# Mutating a nanobody against a penicillin-binding C-terminal domain-containing protein

The target is a penicillin-binding C-terminal domain-containing protein from a plant metagenome.

Target sequence: MILSEPRADFLEKGIVYLPFRVENMTILPLYAEIHGKDVTALRPKIGHLHVRVDGNAWSWIHAQTDPIYFSTLPPGVHQVSLELADAAHTVIETQTITLVVP

Starting nanobody sequence: QVQLVESGGGLVQAGGSLRLSCAASGRTSSIYQMGWFRQAPGKERESVAAIYWSSGTTHYADSVKGRFTISRDNSKNTVYLQMNSLKPEDTAVYYCAADSEDHYSGRGGPQYWGQGTQVTVSS

Structure prediction before any mutation:
């Protein structure tokens, strides 16, 4: 998983806009709970991201190739964790970035 | 649609324990995450604990790590929150929450909420 720099102009407004790439996995909204466990055996491998902010217990799914996009973070220092997961939500890789909202 | 029903709240002395339960019903087959939030008077609702349904992976707020345990019953679409070593600061309305994969794909709070159950910890 390869992250580009977040757009600074959006971050000044508390908006996260974070482009990313995944090379060895296809990002699609296919899940074992809906499509059965056999979806994890597909090749190329199917997966998605879990987005977690500031160490919250709760996360949400980003199952598109579009940049990570959400608002609004209050001013201050924030951490955004991106968890690359397979169709059964097993985490394969985690990257955490620190953002400063002016 | 998914319905969530909490139970197990109440009054307990500091140092005590409570176990909350949340039963999910309705269209539960696509639920991928369930968890607990809490809201104390005059404060924003905060995430407390979450569990991913398929993997069983858990996450906790720092303020409850080592004291609270989230678990699930695989066959009953039910999650539990075991709360040990309770402190007056844990006093809040506790809400069960769930997300499903067929209705949710972005930032925001959980898709489904229970009615809440009051937990009061006296000193």
């Amino acid at each position: 998983m390869i992250l580009s720099e977040p757009r600074a102009d959006f971050l000044e407004k508390g908006i996260v806009y974070l482009p990313f790439r995944v090379e060895n996995m296809t990002i699609l909204p296919l899940y074992a709970e809906i499509h059965g466990k056999d979806v994890t055996a597909l090749r190329p491998k199917i997966g998605h991201l879990h987005v977690r902010v500031d160490g919250n217990a709760w996360s949400w799914i980003h199952a598109q190739t579009d940049p990570i996009y959400f608002s609004t973070l209050p001013p201050g220092v924030h951490q955004v964790s991106l968890e690359l997961a397979d169709a059964a939500h097993t985490v394969i890789e985690t990257q955490t970035i620190t953002l400063v909202v002016p | 649609q998914v319905q969530l029903v909490e139970s197990g709240g109440g009054l307990v002395q500091a140092g005590g324990s409570l176990r909350l339960s949340c039963a999910a019903s309705g269209r539960t087959s696509s639920i991928y995450q369930m968890g607990w939030f809490r809201q104390a008077p005059g404060k924003e609702r905060e995430s407390v604990a979450a569990i991913y349904w398929s993997s069983g992976t858990t996450h906790y707020a720092d303020s409850v790590k080592g004291r609270f345990t989230i678990s699930r019953d695989n066959s009953k679409n039910t999650v539990y929150l075991q709360m040990n070593s309770l402190k007056p600061e844990d006093t809040a309305v506790y809400y069960c929450a769930a997300d499903s994969e067929d209705h949710y794909s972005g930032r925001g709070g959980p898709q489904y909420w229970g009615q809440g159950t009051q937990v009061t910890v006296s000193s």

All structures and outcomes here are computed predictions, and none has been checked by experiment.

## 1. p.Ser30Arg

Variant p.Ser30Arg has a predicted target affinity similar to that of the starting nanobody, our initial working design. Ser30, in CDR1, rests against target Ile34. Arginine gives up that contact and only grazes target Tyr31 and Glu33, so its positive charge apparently finds no firm partner despite the nearby carboxylate. Serine stays.

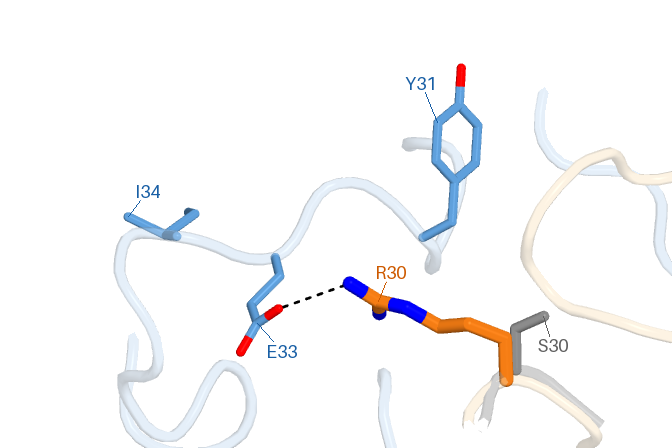
p.Ser30Arg, with the old side chain in gray, the new one in orange, and target Tyr31, Glu33 and Ile34 in blue. In every panel, a dashed line is a polar contact in that particular model; a bond that most other predictions lack is treated as absent in the text.

## 2. p.Asp102Ser

The mutation p.Asp102Ser leaves the binder's modelled hold on the target as it was. Neither aspartate nor serine makes a lasting target contact from this CDR3 position, which probably explains why removing the negative charge matters so little. The working design keeps Asp102.

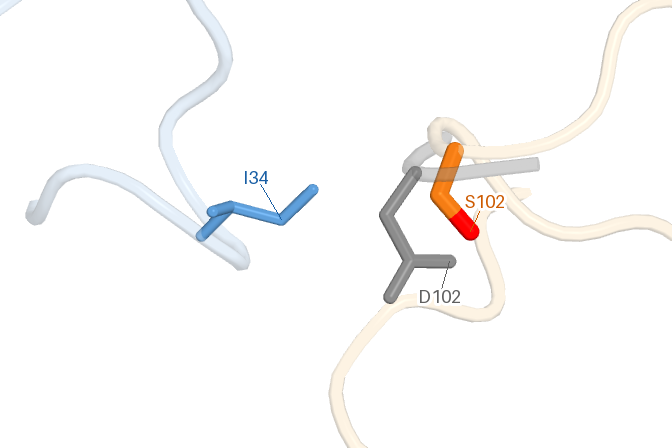
p.Asp102Ser, shown with target Ile34.

## 3. p.Tyr52Lys

Basically, p.Tyr52Lys pushes predicted binding neither up nor down. In CDR2, Tyr52 lies against target His50 and His89 and hydrogen-bonds to target Ser59. Lysine keeps a bond to that serine, but loses the ring packing and brings a positive charge close to target Arg52. The contacts don't explain why this costs so little. Tyrosine remains.

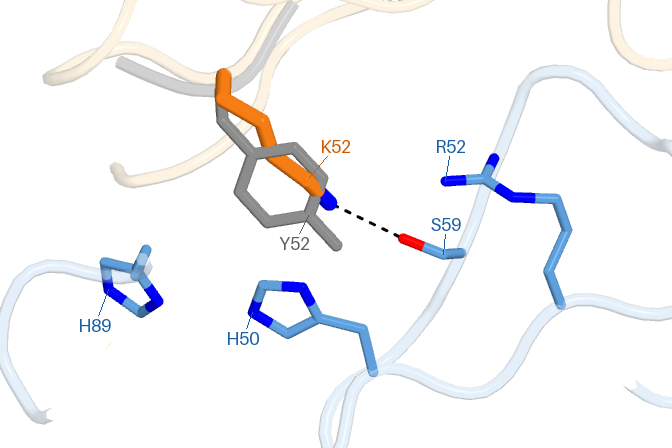
p.Tyr52Lys among target His50, Arg52, Ser59 and His89.

## 4. p.Tyr52Leu

Between p.Tyr52Leu and the working design, computed binding is a tie. Leucine cannot make tyrosine's hydrogen bond to target Ser59, and the packing on the target histidines dwindles to a brush with His50. In this background the loss is tolerated, for no obvious structural reason, but the mutation is not adopted.

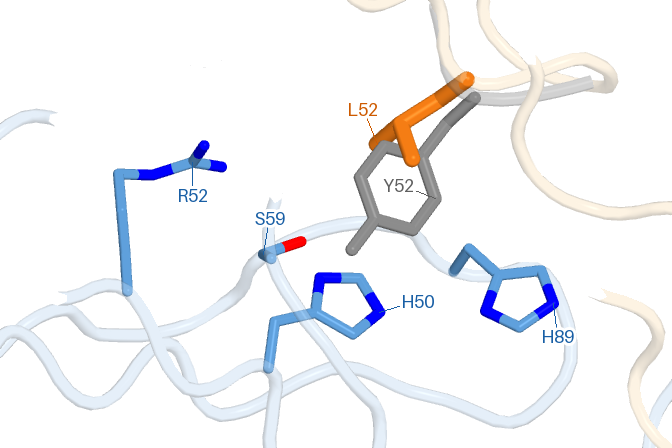
p.Tyr52Leu with target His50, Arg52, Ser59 and His89.

## 5. p.Ser105Gly

With p.Ser105Gly, the working design's predicted affinity is retained. This CDR3 position has no persistent contact with the target before or after the mutation. Glycine generally allows a loop more backbone freedom, but there is no sign of a benefit here, and Ser105 stays.

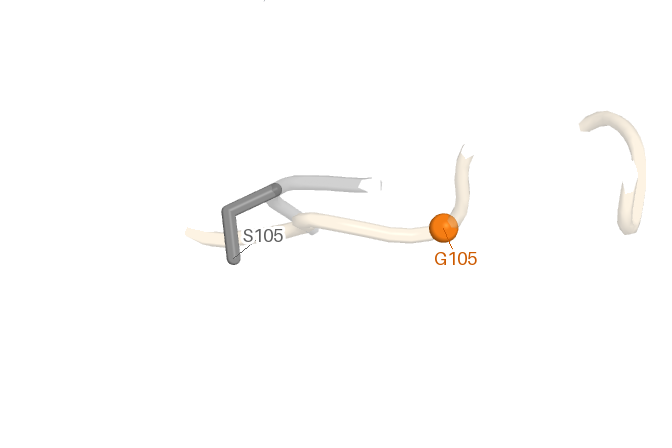
p.Ser105Gly, with the old binder superimposed on the new pose and no target residue near enough to draw.

## 6. p.Glu101Tyr

The p.Glu101Tyr variant's affinity is expected to rise above the working design's. Glu101, in CDR3, packs against target Tyr31 and Glu33 and hydrogen-bonds to target His89, but it holds its negative charge beside that of Glu33. Tyrosine keeps these partners, extends the packing to target Ile34, Ile61 and His89, and adds a hydrogen bond to Glu33.

The likely explanation is that a neutral ring relieves the repulsion while covering a partly hydrophobic patch. Elsewhere, binder Ser54 and Arg107 gain packing on target Glu33 and Leu73, respectively, while binder Tyr32 comes away from target His89. The working design now carries p.Glu101Tyr.

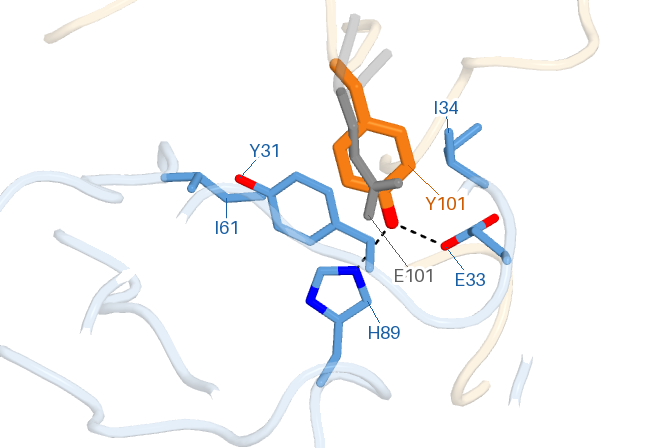
p.Glu101Tyr among target Tyr31, Glu33, Ile34, Ile61 and His89.

## 7. p.Asp99Ser

Variant p.Asp99Ser shows a computed affinity similar to the new working design's. At this CDR3 position, serine sits against target Trp58 as aspartate does, so removing the charge beside the indole seems insufficient by itself. Binder Tyr101 also loses its packing on target Glu33, and binder Arg107 lets go of target Leu73 and the Thr72 backbone. The variant is set aside.

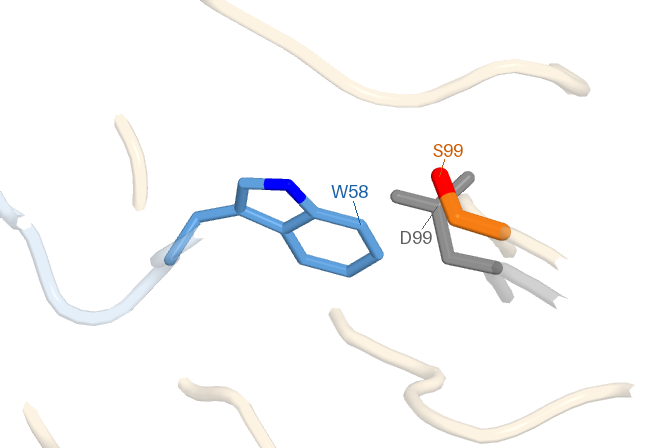
p.Asp99Ser beside target Trp58.

## 8. p.Asp99Trp

The mutation p.Asp99Trp leaves the binder's predicted hold tighter than in the working design. The partner is still target Trp58, now met by another indole instead of a small acid. Since serine brings no gain, the larger aromatic surface is a more plausible cause than the loss of charge alone.

Some benefit may come through CDR2. Binder Ser54 gains a hydrogen bond from its backbone to target Glu33 and packs against target Ala88, while binder Ser55 bonds backbone to backbone with that alanine. In exchange, target Trp58 loses its backbone bond to binder Ser47 and its contact with binder Ala97, and binder Tyr101 stops packing on target His89. Trp99 joins Tyr101 in the working design.

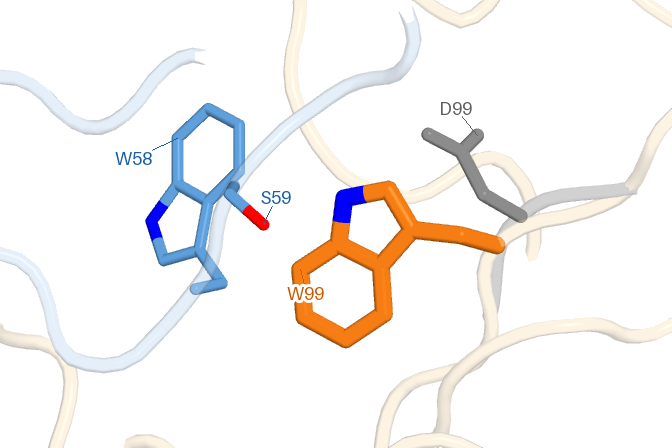
p.Asp99Trp beside target Trp58 and Ser59.

## 9. p.His59Asn

In essence, p.His59Asn moves modelled binding in neither direction. His59, in CDR2, hydrogen-bonds to target Arg52 and Glu83 and leans on target Arg52 and Ala57. Asparagine preserves the packing without the hydrogen bonds, suggesting that they add little net stability, perhaps because water competes for the same groups. Histidine is kept.

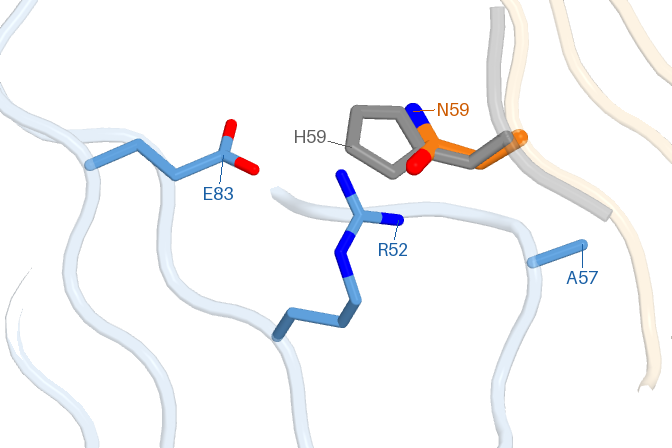
p.His59Asn with target Arg52, Ala57 and Glu83.

## 10. p.Tyr32Leu

Comparing p.Tyr32Leu with the working design gives the latter a large advantage in predicted binding. Tyr32, in CDR1, rests on target Ile61, whereas leucine contacts target Tyr31, Glu33, Ile34 and His89. Those are all partners of binder Tyr101, which loses its packing on Glu33 and its hydrogen bonds to Glu33 and His89.

Leucine thus appears to intrude on Tyr101's site. New packing of binder Trp99 on target Ile61 and binder Pro110 on target Trp58 does not compensate, and Tyr32 stays.

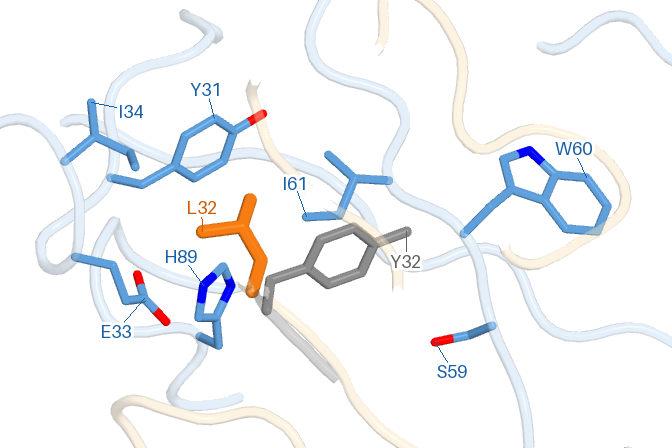
p.Tyr32Leu with the surrounding target residues, including Tyr31, Glu33, Ile34, Ile61 and His89.

## 11. p.Ile31Phe

For p.Ile31Phe, computed affinity is retained from the working design. Isoleucine at this CDR1 position only skims target Glu33, and phenylalanine does the same. The ring seems to have no hydrophobic surface within reach, and it is not carried forward.

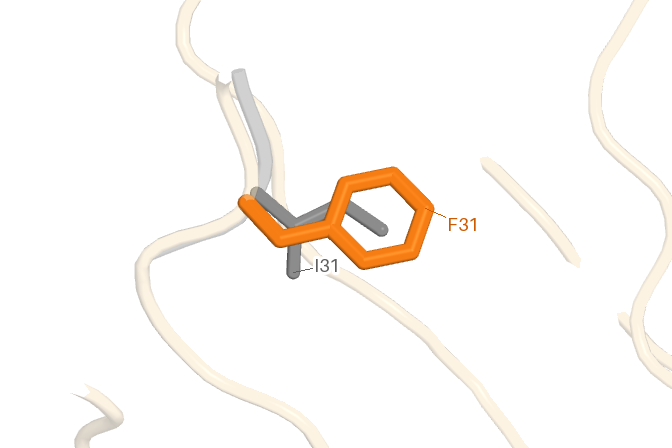
p.Ile31Phe, with no target residue close enough to be drawn.

## 12. p.Tyr101Trp

The p.Tyr101Trp variant's affinity is expected to sink below the working design's. Tryptophan still covers target Tyr31, Ile34 and Ile61 and adds packing on target His89, but it loses the hydrogen bond to that histidine and both the packing and the bond with target Glu33. Aromatic bulk alone therefore seems inadequate here, and tyrosine's hydroxyl probably matters. Tyr101 remains.

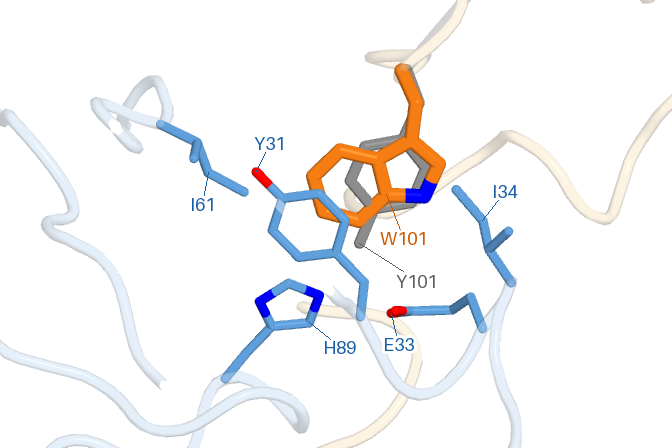
p.Tyr101Trp among target Tyr31, Glu33, Ile34, Ile61 and His89.

## 13. p.Tyr52Leu

Variant p.Tyr52Leu, now made alongside Trp99 and Tyr101, has lower predicted affinity than the working design. Leucine again forfeits the hydrogen bond to target Ser59 and makes only glancing contact with target His50 and His89. Binder His59 also loses its bond to target Glu83.

The same mutation is neutral in the starting nanobody, so its effect depends on the background. Perhaps the ring matters more once neighbouring CDR2 residues engage target Ala88. The working design keeps Tyr52.

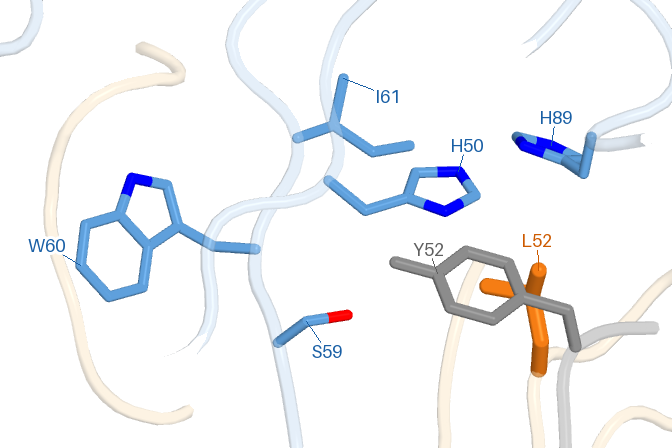
p.Tyr52Leu with target His50, Ser59, Trp60, Ile61 and His89.

## 14. p.Gln33Ile

The mutation p.Gln33Ile leaves the predicted hold on the target far looser than the working design's. Gln33, in CDR1, lies against target Trp58 and hydrogen-bonds to the backbone of target Ser59. The variant cannot be placed reliably on the target, so its contacts are unknown. Isoleucine's branched, nonpolar side chain could not supply that bond, which is a plausible cause. Glutamine stays.

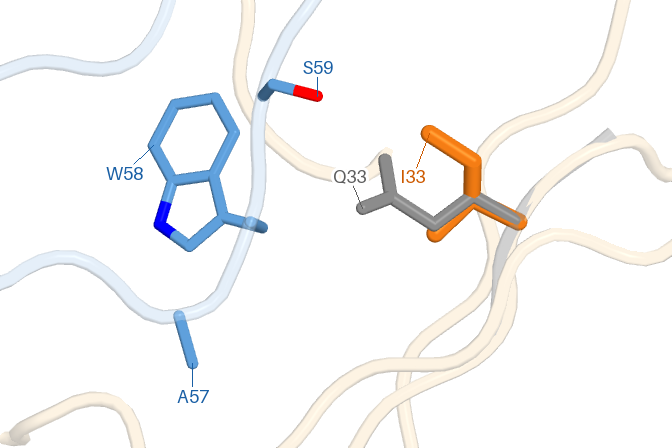
p.Gln33Ile, with the variant superimposed on the earlier design's pose beside target Ala57, Trp58 and Ser59.

## 15. p.Tyr32Phe

Basically, p.Tyr32Phe shifts computed binding neither way. Phenylalanine rests on target Ile61 just as tyrosine does, although binder Ser54 loses its backbone bond to target Glu33. Read alongside the leucine variant, this suggests that position 32 needs the aromatic ring and can spare the hydroxyl. The working design is unchanged.

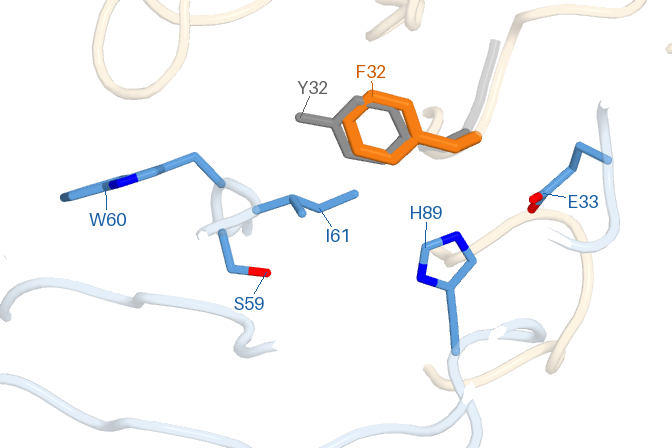
p.Tyr32Phe with target Glu33, Ser59, Trp60, Ile61 and His89.

## 16. p.Ile31Leu

Set against the working design, p.Ile31Leu ties in predicted binding. Leucine, like isoleucine and phenylalanine, scarcely reaches target Glu33. Binder position 31 looks too peripheral for the shape of a hydrophobic side chain to count, and isoleucine stays.

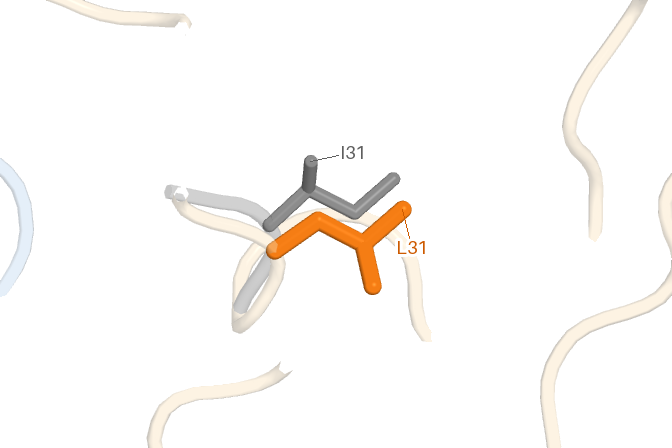
p.Ile31Leu, with no target residue near enough to appear.

## 17. p.Gln33Met

With p.Gln33Met, modelled affinity is greatly diminished relative to the working design. Methionine only brushes target Trp58 and Ser59, without glutamine's hydrogen bond to the target backbone. CDR2 suffers too: binder Ser54 loses its backbone bond to target Glu33, and binder Ser55 its bonds to the backbone of target Ala88 and His89.

Methionine is unbranched and close to glutamine in size, so the missing amide is the likeliest problem it shares with isoleucine. Gln33 is kept.

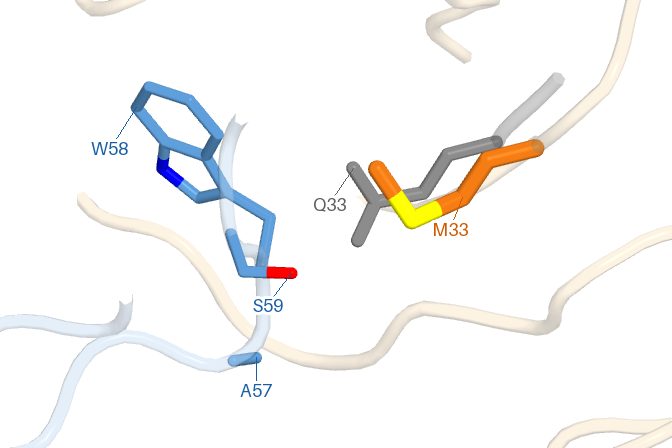
p.Gln33Met beside target Ala57, Trp58 and Ser59.

## The final design and what this target wants

The best design overall is p.Asp99Trp + p.Glu101Tyr, which is predicted to bind far better than the starting nanobody and has a confidently modelled interface.

Final sequence: QVQLVESGGGLVQAGGSLRLSCAASGRTSSIYQMGWFRQAPGKERESVAAIYWSSGTTHYADSVKGRFTISRDNSKNTVYLQMNSLKPEDTAVYYCAAWSYDHYSGRGGPQYWGQGTQVTVSS

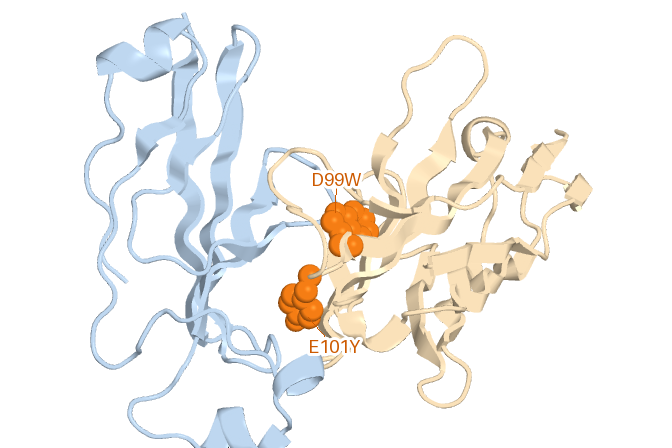
The whole final complex, with the target in pale blue, the binder in pale orange, and the side chains from p.Asp99Trp + p.Glu101Tyr as orange spheres.

The predictions favor a binder that surrounds target Trp58. That means a large aromatic side chain at binder position 99, accompanied by Phe37 and Ala50, neither of which is varied here. They strongly favor glutamine at binder position 33, where it can both lie against the indole and bond to the backbone of target Ser59.

At the target patch of Tyr31, Glu33, Ile34, Ile61 and His89, they favor tyrosine at binder position 101, combining broad packing with hydrogen bonds, and tyrosine or phenylalanine at position 32. In CDR2, Tyr52 is preferred to leucine once Trp99 and Tyr101 are present, while binder Ser54 and Ser55 bond to target Glu33 and the backbone of Ala88 and His89.

The choices to avoid in the binder, on these predictions, are a nonpolar replacement for Gln33, leucine at 32, glutamate or tryptophan at 101, and leucine at 52 in the final background. The substitutions tried at binder positions 30, 31, 59, 102 and 105 are tolerated but bring no expected gain.